# Side-chain swaps in a minibinder against a DUF397 protein

The target is a DUF397 domain-containing protein from Actinomycetes, and the sequence used may be one domain of it.

Target sequence: MATTAKYRPHARGWFTSSRSNNGNQCVEVRFDGDAVLIRDSKYRRNPANRPDEEPVITVTAREWTVFIDSLTERGPATSVLTVHTAEDGHIRLGHGATTLVYTPQEWAAFRAGAIVGEFDRIALPA

Its site consists mostly of loops, including a serine-rich stretch and the C-terminal tail. The binder is an 86-residue minibinder that meets this surface with two helices.

Starting binder: SSEMEEAKRQLRRSLRFVERSLKQVQQAQQQQQQQQESPEERQMRENKLRNLRNHLEQVKDVAEAIGFDEEFMRRIEKLEKALRRQ

Here is the predicted structure of the unmutated complex.
């Protein structure tokens, strides 16, 4: 047998910024082929929340790259992902009808990781 | 094509990122007394290594798909070996 389950790339698992020191309060990201998925680790902390209803933002690798470039001031300010800072300091990450809400601390760790390239994506040529 | 050239640029950038980042992890371990790592520090190091493995898997997948040169593929294999030892 030449191939086994160990050939599944770790890129299919959820990961977070190396600057996050609390796995229960972080921006979680998953790369899955051409897709990038984003979720909020806090959703799972509430046992009343249903796992099959967890909000997940999904974008393409190209859309993600535009977003990361915008977030780290290396590209245009416009992305299909919207970022708004509410009056209470919480950050609202939006895509379509889905909104994820992060504390300033969670978002700061994510930005710090993004700045040093931890969330960079490589799209396959068409 | 311009998409192919962009993919090549991203591959080179990501591989350099993995190389530099792994070196930083190894240097930090050499400079510290390793018996005093806090749970928070361990989580951060594990997150960093997970990020590096994720990047390298992306680089390898794309490089294989477009048939990148043999020297580049050897650099990927060297890093895969180094990351497995972490």
């Amino acid at each position: 047998m030449a191939t086994t389950a160990k050939y599944r790339p770790h890129a299919r698992g959820w990961f977070t910024s190396s600057r996050s020191n609390n796995g229960n309060q972080c921006v979680e990201v998953r790369f899955d082929g051409d897709a990038v998925l984003i979720r909020d680790s806090k959703y799972r902390r509430n046992p009343a929340n249903r796992p099959d209803e967890e909000p997940v933002i999904t974008v393409t690798a190209r859309e993600w790259t535009v977003f990361i470039d915008s977030l780290t001031e290396r590209g245009p300010a416009t992305s299909v992902l919207t970022v708004h800072t509410a009056e209470d300091g919480h950050i609202r990450l939006g895509h379509g009808a889905t909104t994820l809400v992060y504390t300033p601390q969670e978002w700061a760790a994510f930005r710090a990781g993004a700045i040093v390239g931890e969330f960079d994506r490589i799209a396959l040529p068409a | 094509s311009s998409e192919m050239e962009e993919a090549k640029r991203q591959l080179r950038r990501s591989l350099r990122f993995v190389e530099r980042s792994l070196k930083q992890v190894q240097q930090a371990q050499q400079q510290q007394q390793q018996q005093q790592e806090s749970p928070e520090e361990r989580q951060m190091r594990e997150n960093k290594l997970r990020n590096l493995r994720n990047h390298l898997e992306q680089v390898k997948d794309v490089a294989e798909a477009i048939g990148f040169d043999e020297e580049f593929m050897r650099r990927i294999e060297k890093l895969e070996k180094a990351l497995r030892r972490q």

All structures and outcomes here are computed, not measured by experiment. Each variant is made from and compared with the best design so far, called the parent sequence. Swapped residues always belong to the binder.

## Gln10 to Leu

The interface after Gln10 to Leu is plausibly less stable. In helix 1, Gln10 rests on target Ile122 and hydrogen-bonds to the backbone of target Ala123. Leucine cannot form that bond, which may matter in this background, but the variant has no reliable pose to confirm it.

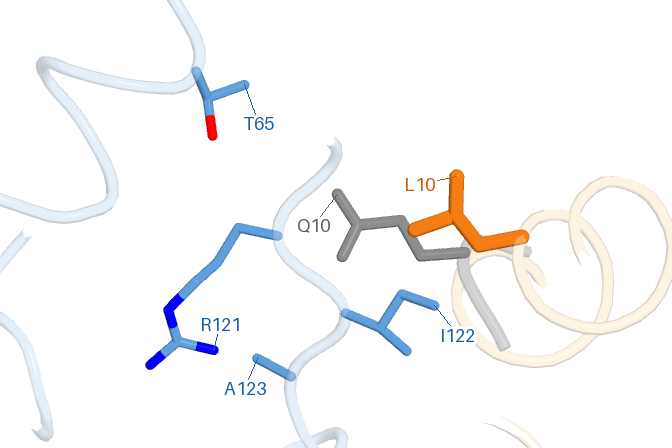
Gln10 to Leu, with the old side chain gray, the new one orange, and target Thr65, Arg121, Ile122 and Ala123 blue. Here and below, any dashes link polar atoms that lie close in one sampled model; a bond that most other predictions lack is treated as absent in the text.

## His55 to Leu

When His55 to Leu is introduced, the complex is predicted to be tighter. In helix 2, histidine bonds to the backbone of target Gly117 and touches target Asp120, whereas leucine only grazes target Gly117 and Ile122. Binder Lys48 also loses its salt bridge to target Glu118, so the contacts do not explain the gain. Leu55 is carried forward.

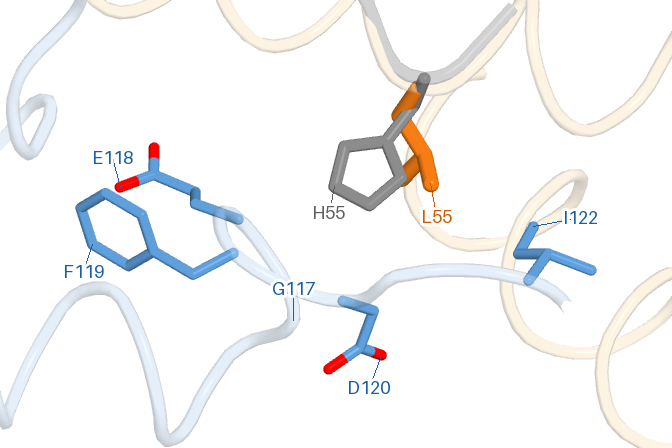
His55 to Leu beside target Gly117, Asp120 and Ile122.

## Glu3 to Asp, Lys48 to Asn, Val59 to Lys

These three swaps give much poorer predicted binding. They shorten the side chains that reach target Ala126 and Ser18, and put a charge where Val59 brushes the hydrophobic target Ile122. No dependable pose emerges, and no single swap can be blamed.

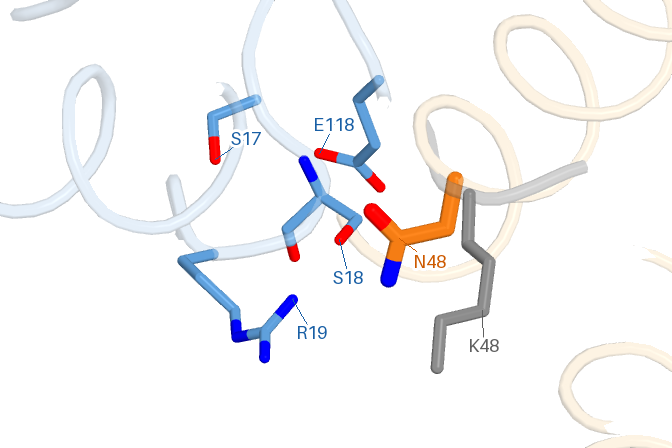
Lys48 to Asn, overlaid on the parent's pose, near target Ser18 and Glu118.

## Gln10 to Met, Asn51 to Lys, Gln58 to Lys

This combination is a large computed setback. Binder Asn51 hydrogen-bonds to the target backbone at Thr16, and binder Gln58 does so at Asp120 and Ile122. Lysine cannot both donate and accept hydrogen bonds as these amides do, a possible cause, although the variant cannot be placed with confidence.

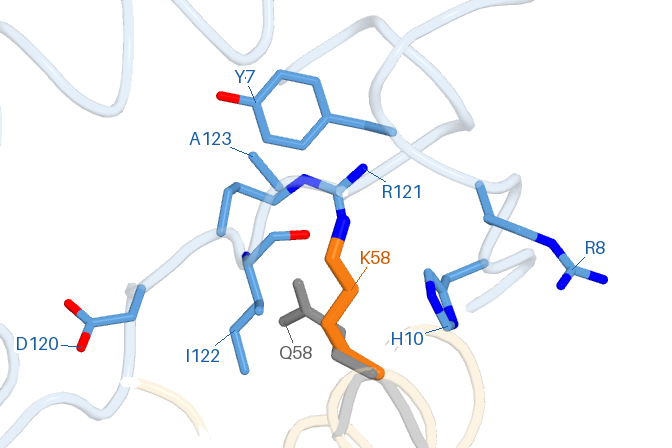
Gln58 to Lys, overlaid on the parent's pose, near target Asp120, Arg121 and Ile122.

## Met44 to Tyr

With Met44 to Tyr applied, binding is predicted to be reduced. In helix 2, methionine lies against target Arg19 and Asn21, while tyrosine covers target Ser18 and Arg19. Binder Arg50 gains a backbone hydrogen bond, but binder Asn47 loses one and binder Glu40 leaves target Asn21. The ring may unsettle its neighbors in this parent sequence.

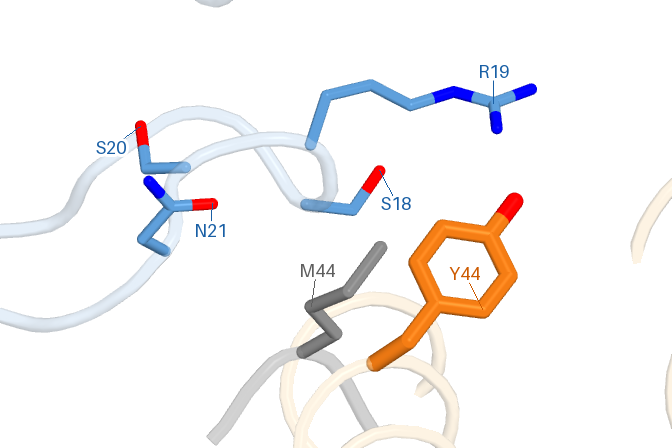
Met44 to Tyr beside target Ser18 through Asn21.

## Lys48 to Leu, Asn54 to Arg, Leu55 to Asn

The interface after these helix 2 swaps is plausibly more stable. Leu48 keeps the contact with target Ser18, Arg54 lies against target Phe15, which asparagine only skimmed, and Asn55 restores a hydrogen bond to the backbone of target Gly117. Arginine suits an aromatic ring and an amide suits exposed backbone, but their contributions are not separated. All three are carried forward.

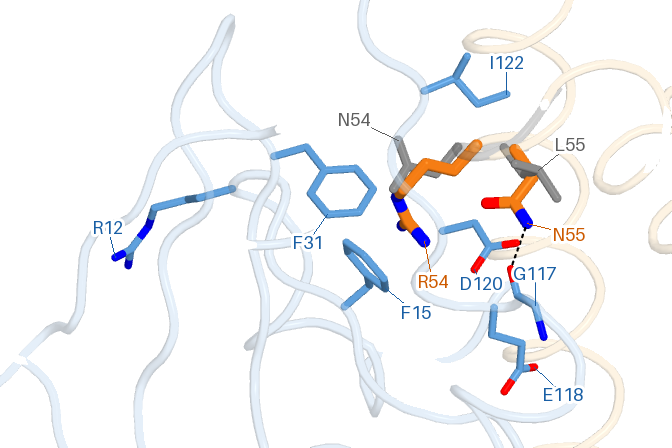
Leu55 to Asn and Asn54 to Arg near target Phe15 and Gly117.

## Ala7 to Ser, Phe17 to Tyr, Leu48 to Phe

When these swaps are introduced, the modelled complex is much weaker. Ser7 and Tyr17 gain bonds to the target backbone at Ala123 and Val116, and Phe48 stays on target Ser18. However, binder Arg13 loses its salt bridge to target Asp120, and binder Asn47 its bonds to target Thr16 and Ser17. These losses may outweigh the additions.

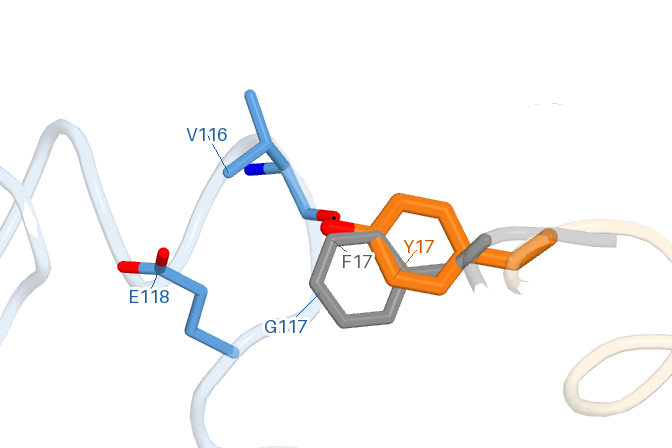
Phe17 to Tyr beside target Val116, Gly117 and Glu118.

## Arg50 to Gln, Arg54 to Leu, Val62 to Ile

The bottom line on this set is much poorer predicted binding. Position 50 has no lasting contact either way. Leu54 leaves target Phe15 for Arg12, and Ile62 trades target Leu124 for Arg8. Binder Gln58 also loses its bond to target Arg121, suggesting a poorer fit along helix 2.

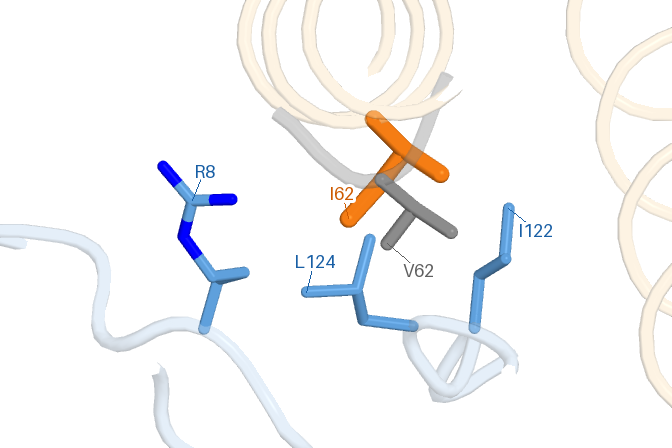
Val62 to Ile among target Arg8, Ile122 and Leu124.

## Glu3 to Met, Arg50 to Leu, Asn55 to Pro

Together these swaps are a large predicted setback. Met3 and Pro55 give up hydrogen bonds to the target backbone at Ala126 and Gly117, while position 50 still makes no stable contact. Proline may also distort helix 2, and new backbone bonds elsewhere apparently do not compensate.

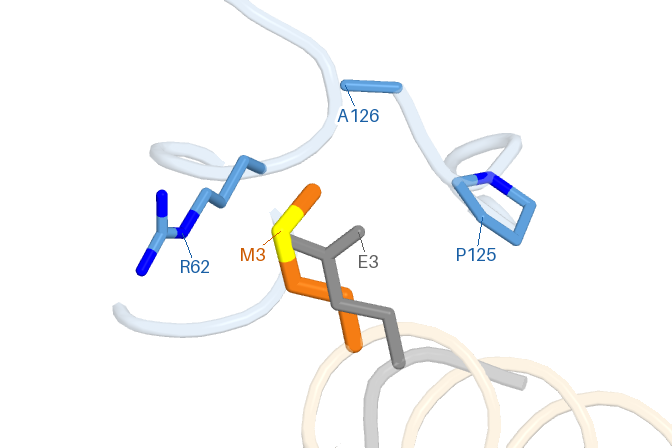
Glu3 to Met near target Arg62, Pro125 and Ala126.

## Leu11 to Val, Arg13 to Lys, Asn47 to Phe

With these swaps applied, binding is expected to fall sharply. Valine has less reach toward target Ile122, lysine alters the group bridging to target Asp120, and phenylalanine cannot reproduce the bonds of Asn47 to target Thr16 and Ser17. Any of these could contribute, and the pose is too uncertain to say which.

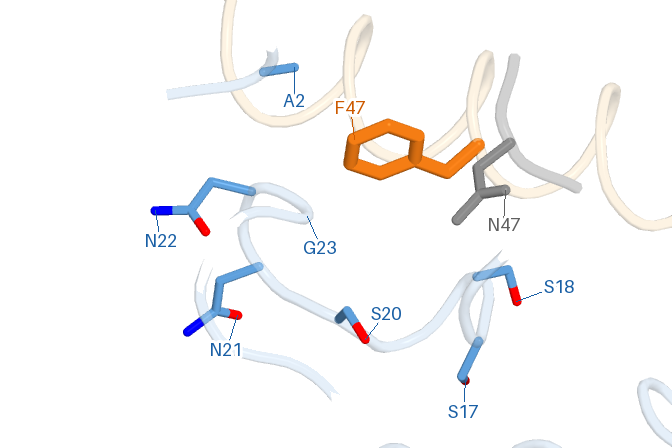
Asn47 to Phe beside target Ser17, Ser18 and Asn22.

## Gln36 to Gly

The interface after Gln36 to Gly is plausibly about as stable as before. Neither residue engages the target from this binder loop, and the parent sequence is retained.

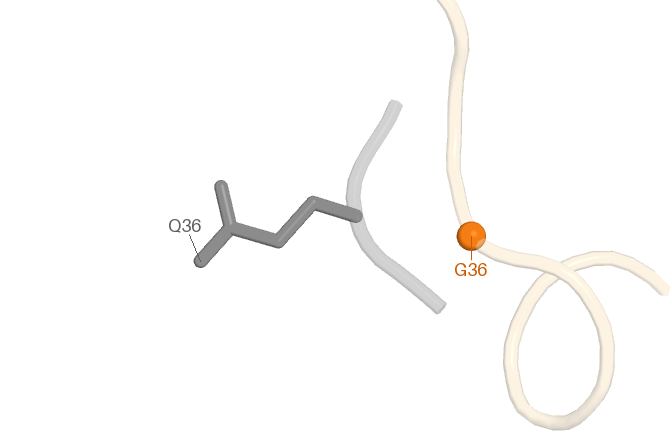
Gln36 to Gly, with no target residue near enough to draw.

## Glu3 to Trp, Met4 to Trp, Arg13 to Gly

When these helix 1 swaps are introduced, the predicted complex is far weaker. Glu3 and Met4 sit against target Pro125, where two bulky rings may not fit, and glycine removes the side chain that pairs with target Asp120. No trustworthy pose is available to test either explanation.

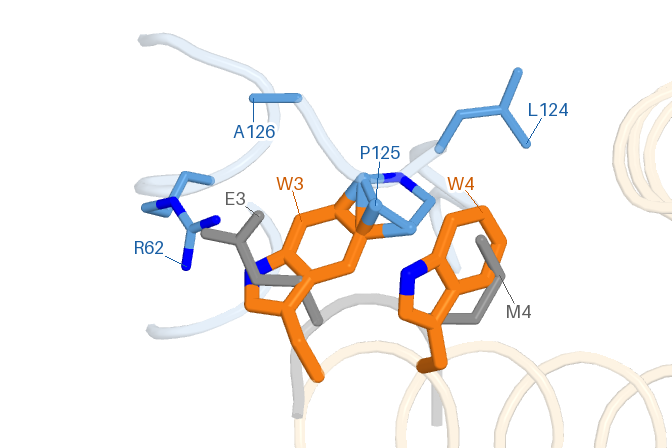
Glu3 to Trp and Met4 to Trp near target Pro125 and Ala126.

## Gln10 to Leu, Gln32 to Ala, Leu48 to Lys

The result of this set is poorer computed binding. Leu10 still touches target Ile122, Lys48 still touches target Ser18, and position 32 stays out of contact. Binder Asn47 slips off target Ser18, but the contacts otherwise explain little.

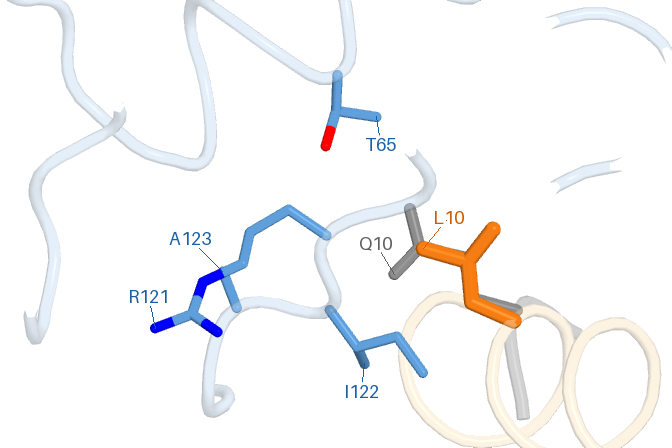
Gln10 to Leu near target Thr65 and Ile122.

## Ala65 to Arg

Ala65 to Arg is predicted to be a roughly neutral change. The longer helix 2 side chain leans on target Leu124, which alanine hardly reaches, but the added contact brings no evident benefit. The swap is not kept.

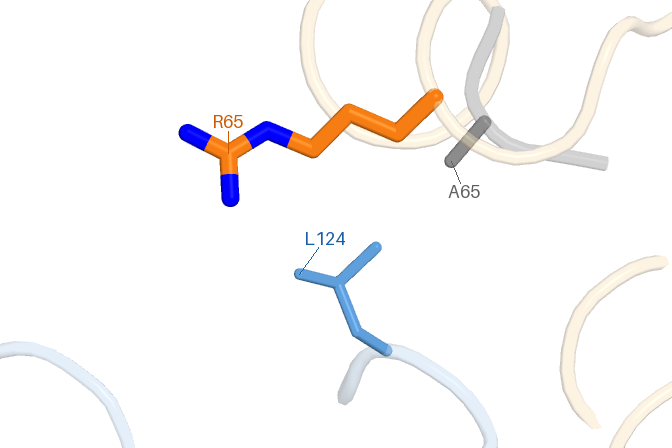
Ala65 to Arg beside target Leu124.

## Gln10 to Leu, Ser21 to Ala, Met44 to Tyr

With these swaps applied, predicted binding is enhanced. Leu10 offers a hydrophobic partner to target Ile122, and Tyr44 covers target Ser18 and Arg19, where methionine now makes only a glancing contact. Binder Arg9 gains a salt bridge to target Asp69. Ala21 has no persistent contact but may stabilize helix 1.

Leu10 and Tyr44 each fare worse alone in earlier parent sequences, so the gain may depend on the background, the combination or Ala21. All three are carried forward.

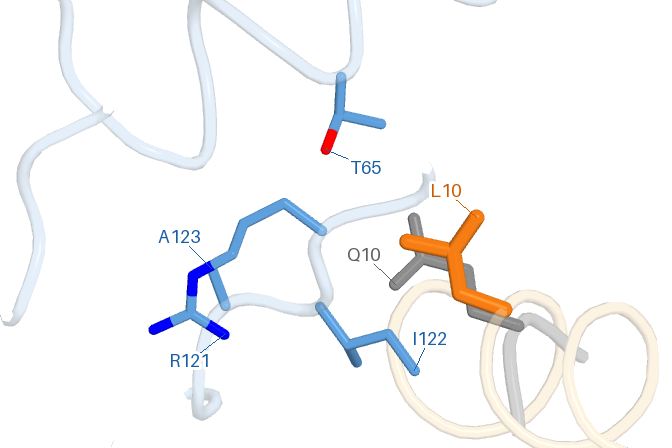
Gln10 to Leu beside target Arg121, Ile122 and Ala123.

## Asn55 to Arg

The interface after Asn55 to Arg is plausibly far less stable. Arginine keeps the bond to the target backbone at Gly117 and adds one at Val116. Yet binder Arg9 and Arg13 lose their salt bridges to target Asp69, and binder Phe17 leaves target Gly117, suggesting that the long side chain displaces helix 1. Asn55 stays.

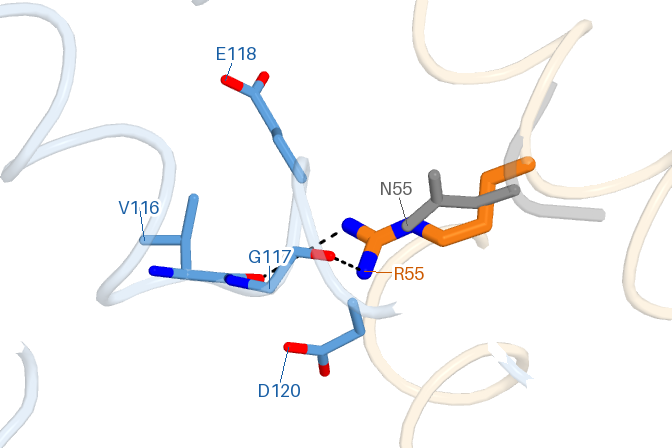
Asn55 to Arg near target Val116, Gly117 and Asp120.

## The best design and what the target favors

The best design carries Gln10 to Leu, Ser21 to Ala, Met44 to Tyr, Lys48 to Leu, Asn54 to Arg and His55 to Asn. Its interface is confidently modelled and predicted to be far better than the starting one.

Final binder: SSEMEEAKRLLRRSLRFVERALKQVQQAQQQQQQQQESPEERQYRENLLRNLRRNLEQVKDVAEAIGFDEEFMRRIEKLEKALRRQ

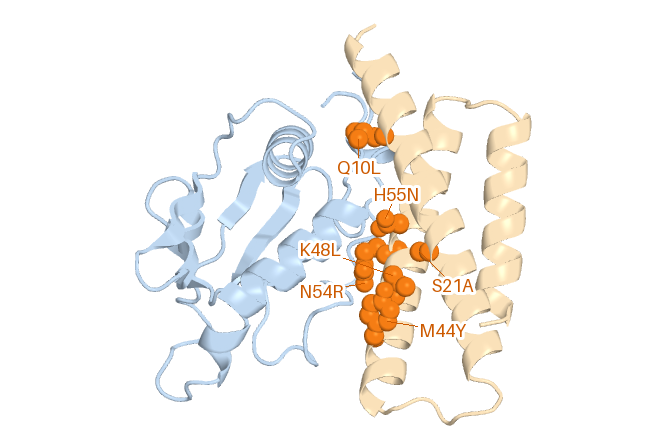
The final complex, with the target pale blue, the binder pale orange and the changed side chains as orange spheres.

The predictions favor a hydrophobic face against Ile122, Leu124 and Pro125 of the target's tail, supplied by binder Met4, Ala7, Leu10, Leu11, Val62 and Ile66. They favor amides at binder positions 51, 55 and 58 for bonding to exposed loop backbone. Binder Tyr44, Asn47 and Leu48 gather around target Ser18, binder Phe17 covers target Val116 to Glu118, and binder Arg54 meets target Phe15. Complementary charges complete the interface: binder Arg9 and Arg13 pair with target Asp69, the latter also with target Asp120, while binder Glu3, Glu57 and Asp61 pair with target arginines.

The clearest swap to avoid is arginine at binder position 55. Proline there, lysines at 51 and 58, bulky rings at 3, 4 and 47, and replacement of Arg13 are also disfavored, though only tested alongside other swaps. Overall, the predictions favor preserving the contacts of both helices over adding a local one.